# Side-chain replacements in a nanobody against a POTRA domain-containing protein

The target is a POTRA domain-containing protein from a Marinimicrobia bacterium.

Target sequence: MKNILARGGIEFIAVLFGISGSLYIDDLQNQNEMKVQISKSMHALIGELSANSQQLSKLEDKLIKDLPELDKLIKKDSIEYWTPVDLDMRIFKAFTNWGRPLNRVVFNSIESSGLIYNINDDSLRNEIINLYENTYSRFDYVVDYELTDIKKLDNTYVKAFILKDDPKSISWIIDWSIKANRDQLKKNQLLMNHFIISRANKRILQKIIPLQKQSTQSLISRIKNHSIFIKDLKVE

Starting nanobody, numbered sequentially along the chain: EVKLVESGGGLVQPGGSLRLSCAASGSDDTILLMGWYRQTPGKQRDLVADITIDGGTNYGDSVKGRFTISRDNTKNTVYLQMNSLKPEDTAVYYCYGYTDWSDFYWGQGTQVTVSS

In silico complex, binder last:
């Protein structure tokens, strides 16, 4: 009886080790799958961050090129320097928004899935969240403000230019009849005030871009140098 | 920066036909509008035709019914089929494009001469 109970105890302990070993292996596999999934998300996030950096640089280059020409238009300085077509194109650009919202589809996916909270470095996780929900959101607010002001200018645009009614025209500008409103352009202070507002919005965009670019590049570098980033991972 | 390169200009007899091409390269910008202006010496550039990315067309009054604009979005290329050419169609034809970044671009121009 005593030897039977001791043998039953040994067999019970062996079963417990077998169960514990299986549970431990399953936990290791789950942790590894999570690490791989986080690293795949970080590869995708770097792709989105890189696209945003390129978009910011492109907007910055446009602002450097085109803001001085908008300033000349407002001051009526050297207007005769431009051909009629070139002047019409510059007037059209003054009525358009130049900013574009930053891409956040990858970040939104990582956040909505909860994966971002499985990053076990609080400082890195918080830097990612702060870039998208603070730094980028401030940029996107300025972009939305520019768009909103452009929409308010639409009534002034229609009054400043003669539009040709062409049944085959699309919903955006088919407007070589803009040439007919040059006298209105030269005389209309309300139109000039709208160009001044457009320039102000675009100058705000120009002012905020350096922080956006710097923060984006800093985060790319930090992710690439972090242990959660598996460099030889095959990414689709 | 978008680069526009025209081809297909030349000398043609009145009543003849010519096909211009303009290919865009050097950027992955979406080119919302592509088309052609023409200029005779001492005159302003006049619209010939343009076409939107979704196929909407616009023609200058003097070329309606004689010219046809078309576009291959996979090649970022616009074509101008010019039929029933007249001496007054003699000009330098400039390709132009407008992008989703609110930028306009011009080609170098190609000469079309219609004379007997």
């Amino acid at each position: 009886m005593k030897n039977i109970l001791a043998r039953g105890g040994i067999e019970f302990i062996a079963v417990l080790f077998g169960i514990s070993g299986s549970l431990y292996i399953d936990d290791l596999q789950n942790q590894n799958e999570m690490k791989v999934q986080i690293s795949k998300s970080m590869h995708a996030l770097i792709g989105e961050l890189s696209a945003n950096s390129q978009q910011l640089s492109k907007l910055e280059d446009k602002l450097i090129k085109d803001l001085p020409e908008l300033d000349k238009l407002i001051k009526k300085d050297s207007i005769e320097y431009w051909t009629p077509v070139d002047l019409d194109m510059r007037i059209f650009k003054a009525f358009t928004n130049w900013g574009r919202p930053l891409n956040r589809v990858v970040f939104n996916s990582i956040e909505s899935s909860g994966l971002i909270y499985n990053i076990n470095d609080d400082s890195l996780r918080n830097e990612i969240i702060n870039l998208y929900e603070n730094t980028y959101s401030r940029f996107d607010y300025v972009v939305d403000y520019e768009l909103t002001d452009i929409k308010k200018l639409d009534n002034t645009y229609v009054k400043a230019f003669i539009l040709k009614d062409d049944p085959k025209s699309i919903s955006w500008i088919i407007d070589w009849s803009i040439k007919a409103n040059r006298d209105q352009l030269k005389k209309n202070q309300l139109l000039m005030n709208h160009f001044i507002i457009s320039r102000a919005n675009k100058r705000i965009l120009q002012k905020i871009i350096p922080l956006q670019k710097q923060s984006t590049q800093s985060l790319i570098s930090r992710i690439k140098n972090h242990s959660i980033f598996i460099k030889d991972l095959k990414v689709e | 920066e978008v680069k526009l390169v025209e081809s297909g200009g030349g000398l043609v007899q009145p009543g003849g036909s010519l096909r211009l091409s303009c290919a865009a390269s050097g950027s992955d910008d979406t080119i919302l509008l592509m088309g052609w202006y023409r200029q005779t010496p001492g005159k302003q550039r006049d619209l010939v035709a343009d076409i939107t990315i979704d196929g909407g067309t616009n023609y200058g009054d003097s070329v309606k019914g004689r010219f046809t604009i078309s576009r291959d979005n996979t090649k970022n290329t616009v074509y101008l089929q010019m039929n029933s050419l007249k001496p007054e169609d003699t000009a330098v034809y400039y390709c132009y494009g407008y992008t989703d970044w609110s930028d306009f671009y011009w080609g170098q121009g190609t000469q079309v001469t219609v004379s007997s």

All structures and binding effects here are computed predictions, with no experimental measurement behind them.

## Candidate 1

The first replacement is serine 102 to arginine, in the binder's CDR3 loop. Ser102 hydrogen-bonds to the target's Thr96 and makes a backbone hydrogen bond with its Lys62.

The predicted outcome is a large loss of affinity. The complex has no reliable modelled arrangement, so no new contacts explain the loss. The starting design remains the running best.

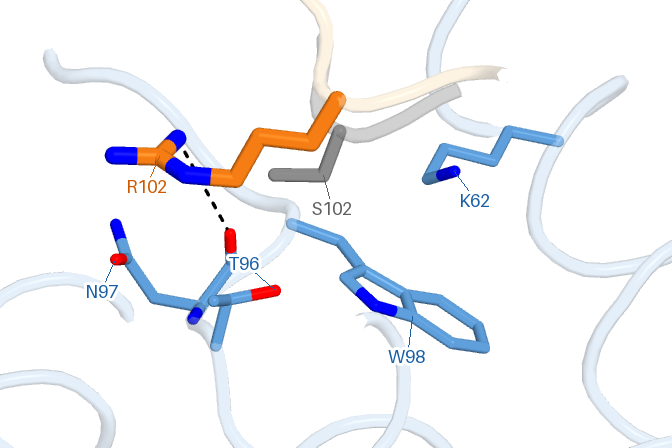
Serine 102 to arginine near Lys62, Thr96, Asn97 and Trp98, with the old side chain gray, the new one orange and target residues blue. In every panel, a dashed line is a polar contact in that particular model; the description keeps to bonds found in a majority of the models.

## Candidate 2

Two CDR3 replacements come together: aspartate 100 to glutamate and serine 102 to glutamate. The binder's Asp100 forms a salt bridge with the target's Arg100, while Ser102 bonds to target Lys62 and Thr96.

Under this pair, predicted affinity drops sharply, and the binder's placement becomes uncertain. Glutamate keeps aspartate's charge but reaches farther, which might misalign the salt bridge, though either replacement could be responsible.

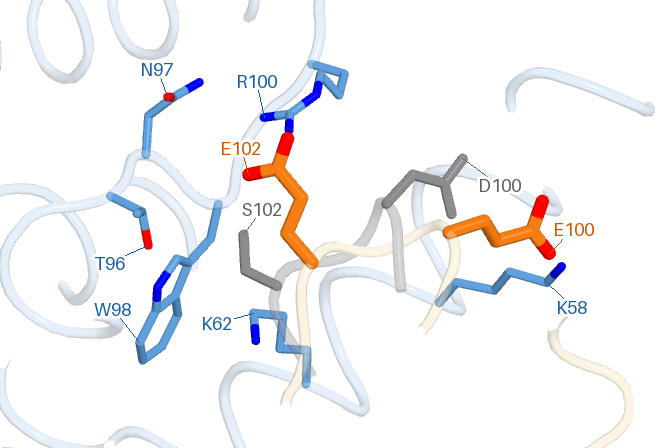
Aspartate 100 and serine 102 to glutamate, near target Lys62, Thr96 and Arg100.

## Candidate 3

In CDR2, the replacement is aspartate 54 to serine. Asp54 only grazes the target's Ile170.

After this replacement, the binder is predicted to hold the target more tightly than the running best does. Ser54 makes no persistent target contact, so no new bond explains the gain. Removing a charge from beside a hydrophobic side chain may lower the cost of shedding water. This candidate becomes the running best, and Ser54 carries forward.

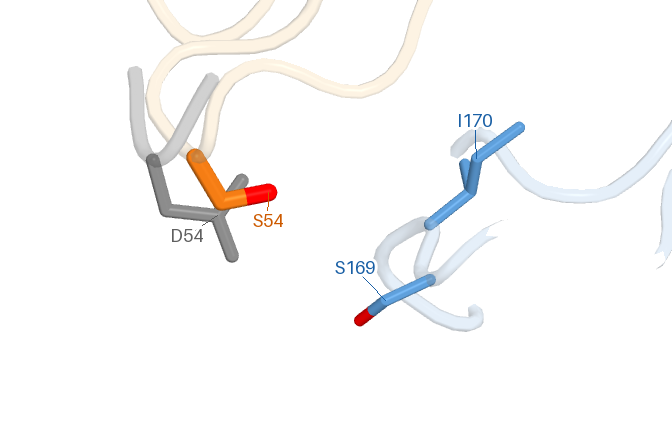
Aspartate 54 to serine, beside target Ser169 and Ile170.

## Candidate 4

Next is phenylalanine 104 to alanine, in CDR3. The Phe104 ring rests against Met89, Phe92 and Lys93 on a target helix.

Following this replacement, the binder is expected to bind far more weakly, and no dependable complex emerges. Alanine's methyl group probably leaves bare a nonpolar patch that the ring covers closely.

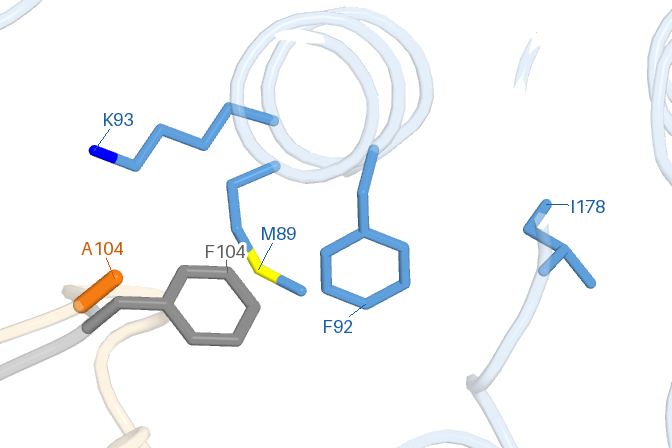
Phenylalanine 104 to alanine, near target Met89, Phe92, Lys93 and Ile178.

## Candidate 5

This candidate combines threonine 52 to methionine with asparagine 58 to arginine, both in CDR2. Thr52 lies against the target's Ile170, and Asn58 brushes its Lys164.

The prediction for the pair is a loss of affinity. Met52 now sits against target Trp172 and Ile173, Arg58 just reaches target Asp166, and the binder's Leu33 gains contact with Ile173. These contacts do not explain the loss, but they show that added hydrophobic packing need not improve a design. Neither replacement is kept.

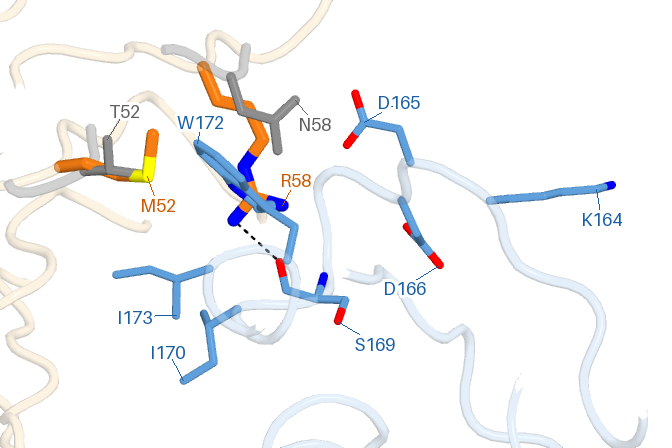
Threonine 52 to methionine and asparagine 58 to arginine, near target Lys164, Asp166, Ile170, Trp172 and Ile173.

## Candidate 6

Here the replacement is serine 102 to proline, at the binder residue that bonds to target Thr96 and, through a backbone hydrogen bond, Lys62.

Under proline, computed affinity falls steeply, leaving no trustworthy bound structure. Proline lacks a backbone NH and restricts the chain's angles, so it may disturb the loop's shape or its bonding to Lys62.

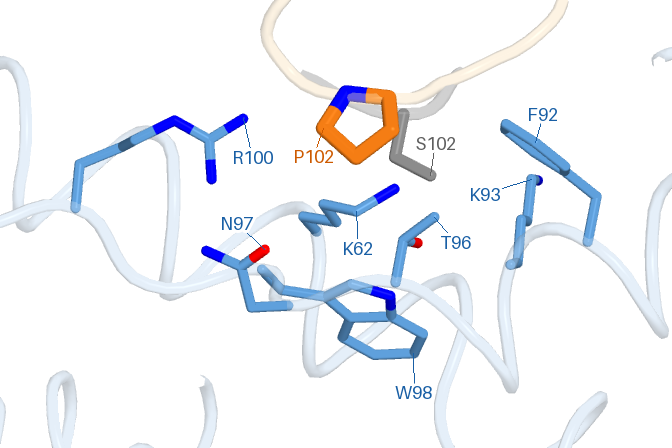
Serine 102 to proline, near target Lys62, Thr96 and Asn97.

## Candidate 7

The replacement is phenylalanine 104 to methionine, again at the binder ring that covers target Met89, Phe92 and Lys93.

After it, the modelled binder holds on much more loosely than the running best, without a well-defined position. Methionine is hydrophobic and fairly large, but its flexible chain probably cannot imitate a rigid, flat ring.

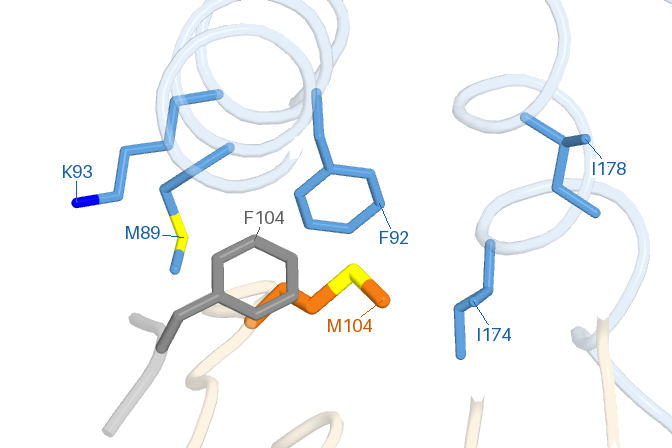
Phenylalanine 104 to methionine, near target Met89, Phe92, Lys93 and Ile174.

## Candidate 8

Now comes phenylalanine 104 to leucine, facing the same three target residues, Met89, Phe92 and Lys93.

Following this replacement, predicted binding is much weaker, and the complex is unresolved. With alanine, methionine and leucine all costly, the likely lesson is that this patch needs phenylalanine's shape as well as its hydrophobicity, perhaps for aromatic contact with target Phe92.

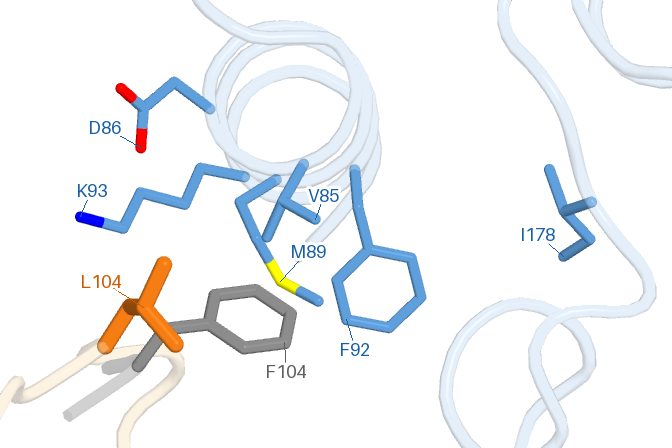
Phenylalanine 104 to leucine, near target Val85, Met89, Phe92 and Lys93.

## Candidate 9

The replacement is aspartate 100 to glutamine, at the binder's salt bridge with the target's loop residue Arg100.

The computed outcome is a large loss of affinity, with no credible docking. Glutamine is neutral and longer than aspartate. Since the candidate containing glutamate here also fares badly, both charge and reach may matter, although that candidate carries a second replacement.

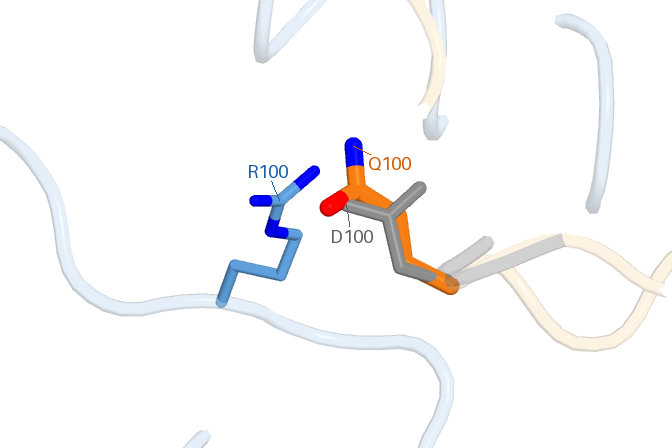
Aspartate 100 to glutamine, laid onto the earlier design's pose beside target Arg100.

## Candidate 10

Next is aspartate 103 to tyrosine, in CDR3. Asp103 forms salt bridges with the target's helical Lys62 and Lys65, while lying near the like charge of target Asp66.

Under tyrosine, predicted affinity goes far down, and the binding geometry is unclear. A neutral ring would remove any repulsion from Asp66 but forfeit both salt bridges, which appear to be worth more.

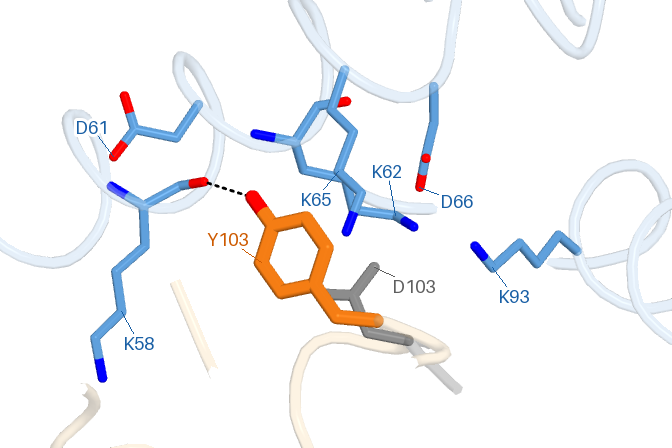
Aspartate 103 to tyrosine, near target Lys62, Lys65 and Asp66.

## Candidate 11

This candidate pairs tyrosine 98 to phenylalanine with serine 102 to tyrosine, both in CDR3. Tyr98 lies against target Phe92 and Ile174, and Ser102 bonds to Lys62 and Thr96.

After both replacements, the binder's predicted hold is far looser than that of the running best. No convincing complex forms, and the cost of removing a hydroxyl at 98 cannot be separated from that of adding a ring at 102.

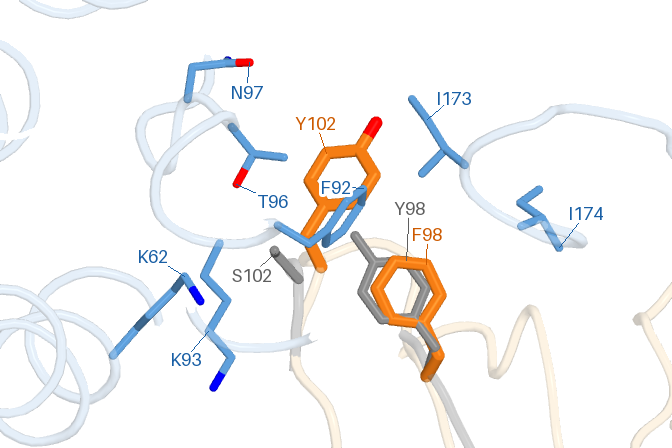
Tyrosine 98 to phenylalanine and serine 102 to tyrosine, near target Lys62, Phe92, Thr96 and Ile174.

## Candidate 12

The replacements are serine 102 to tryptophan and phenylalanine 104 to tryptophan. Ser102 supplies hydrogen bonds to target Lys62 and Thr96, while Phe104 covers the patch around target Phe92.

Following them, the binder is computed to bind much more weakly, with no settled orientation. Two broad indole rings may be hard to fit so close together, but neither can be blamed individually.

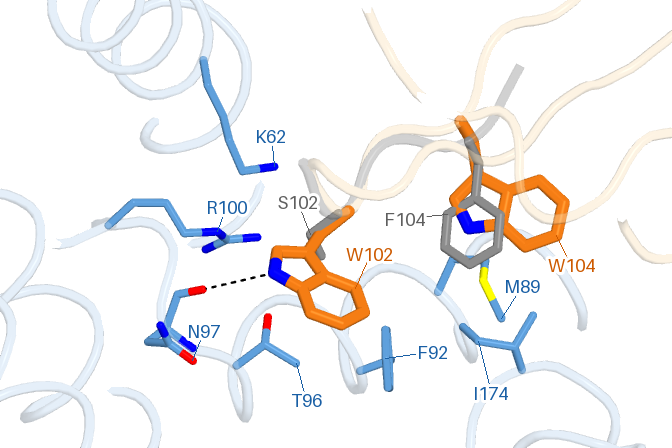
Serine 102 and phenylalanine 104 to tryptophan, near target Lys62, Met89, Phe92 and Thr96.

## Candidate 13

At the base of CDR3, the replacement is tyrosine 96 to glycine. Tyr96 makes only glancing contact with the target's Met89.

The predicted result is a large loss of affinity and an ill-defined complex. So light a contact hardly explains this. Tyr96 may instead support the binder's own structure, which flexible glycine would do poorly.

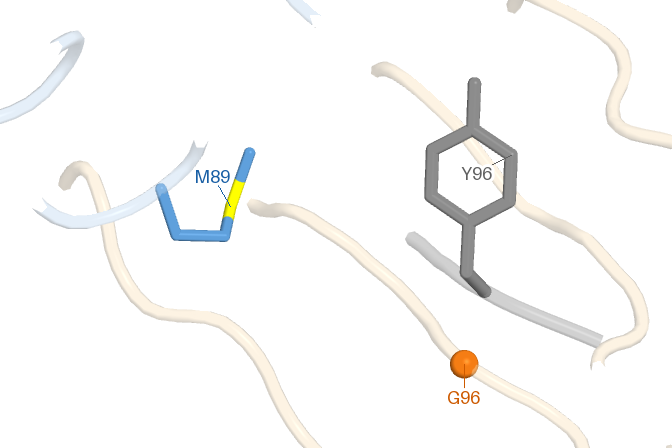
Tyrosine 96 to glycine, beside target Met89.

## Candidate 14

In CDR1, the replacement is leucine 32 to methionine. Leu32 has no consistent contact with the target.

Under methionine, predicted affinity goes down. Met32 skims the target's Ile173, which does not account for the decline. Leucine's branched shape may support the loop better, and it stays in the running best.

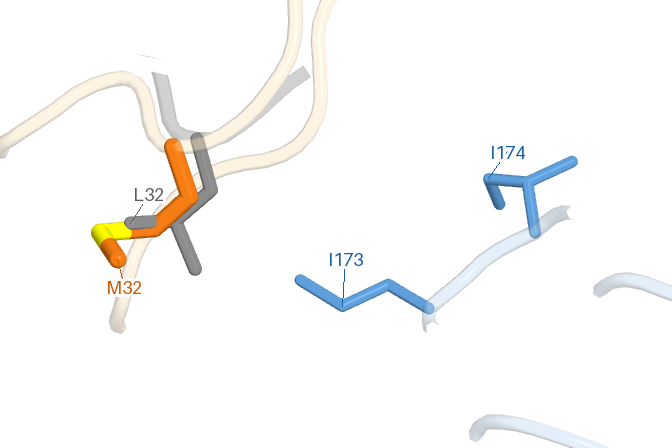
Leucine 32 to methionine, near target Ile173 and Ile174.

## Candidate 15

This candidate makes serine 102 to tyrosine alone, at the binder's hydrogen bonds with target Lys62 and Thr96.

After it, the binder is expected to hold on far more loosely than the running best, and its placement is unreliable. Tyr102 is therefore enough for a large loss, leaving the effect of Phe98 in candidate 11 unknown. A stiff ring may adapt poorly to this spot.

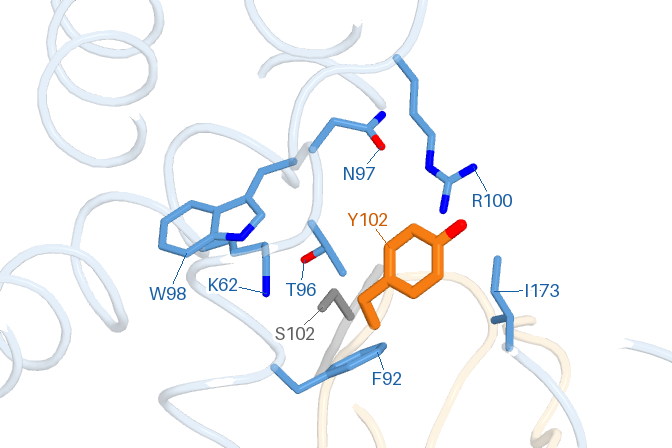
Serine 102 to tyrosine, near target Lys62, Thr96, Asn97 and Trp98.

## Candidate 16

The replacements are leucine 33 to arginine, in CDR1, and serine 102 to arginine. Leu33 rests on the target's Ile174, and Ser102 bonds to its Lys62 and Thr96.

Following this pair, the binder is predicted to bind more strongly, and both replacements are kept. Arg33 hydrogen-bonds to the backbone of target Ile174 and Trp176 and lies against Ile178. Arg102 retains the backbone bond with target Lys62, packs along Lys62, Thr96 and Trp98, and hydrogen-bonds to Asn97, including its backbone. The binder's Thr52 and Ser54 also gain hydrogen bonds to target Asp175, with Thr52 packing against it.

Arginine plausibly suits both sites because its flexible stem can pack while its tip donates hydrogen bonds. Yet Arg102 alone brings a large predicted loss in candidate 1, which lacks both Arg33 and Ser54. Its effect seems to depend on context, and neither arginine can take sole credit.

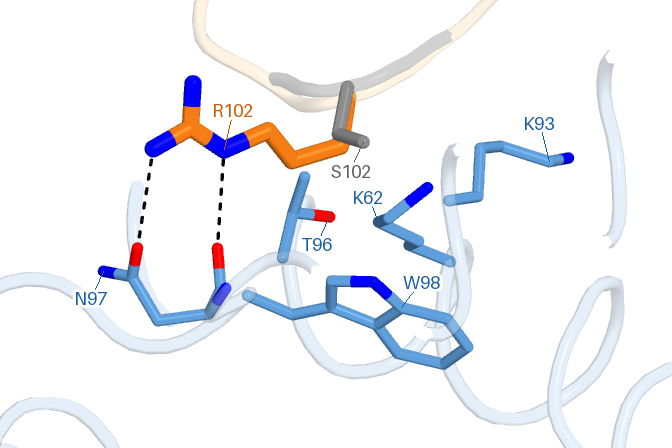
Serine 102 to arginine, near target Lys62, Thr96, Asn97 and Trp98.

## The resulting design

Candidate 16 is the best overall, carrying leucine 33 to arginine, aspartate 54 to serine and serine 102 to arginine. Its predicted binding is far better than the starting design's, and the modelled interface is moderately confident.

Final sequence: EVKLVESGGGLVQPGGSLRLSCAASGSDDTILRMGWYRQTPGKQRDLVADITISGGTNYGDSVKGRFTISRDNTKNTVYLQMNSLKPEDTAVYYCYGYTDWRDFYWGQGTQVTVSS

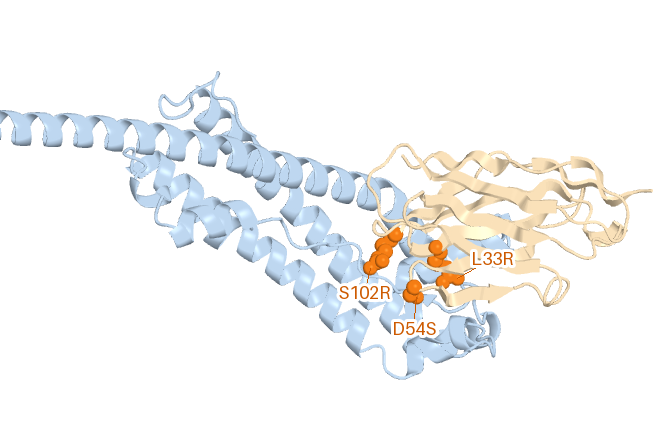
The final complex, with the target pale blue, the binder pale orange and side chains that differ from the start as orange spheres.

## What this target wants

The predictions favor an aromatic CDR3 core. The binder's Phe104, Tyr98 and Tyr96 cover the target helix bearing Met89, Phe92 and Lys93. Binder Trp101 lies against target Gln55, Lys58, Leu59 and Arg100, while framework Tyr37 and Trp106 meet target Val85, though these three binder residues are never varied.

They also favor aspartates facing the target's positive charges: binder Asp100 against Arg100, and Asp103 against Lys62 and Lys65. The untested Asp29 pairs similarly with target Lys58. Around target residues 174 to 178, the preferred binder offers hydrogen-bond donors in Arg33, Thr52 and Ser54. Arg102, reaching target Asn97, is favored only alongside Arg33 and Ser54.

The predictions argue against non-aromatic substitutes at binder position 104, neutral residues at 100 or 103, proline or tyrosine at 102, glycine at 96, methionine at 32, and Met52 combined with Arg58.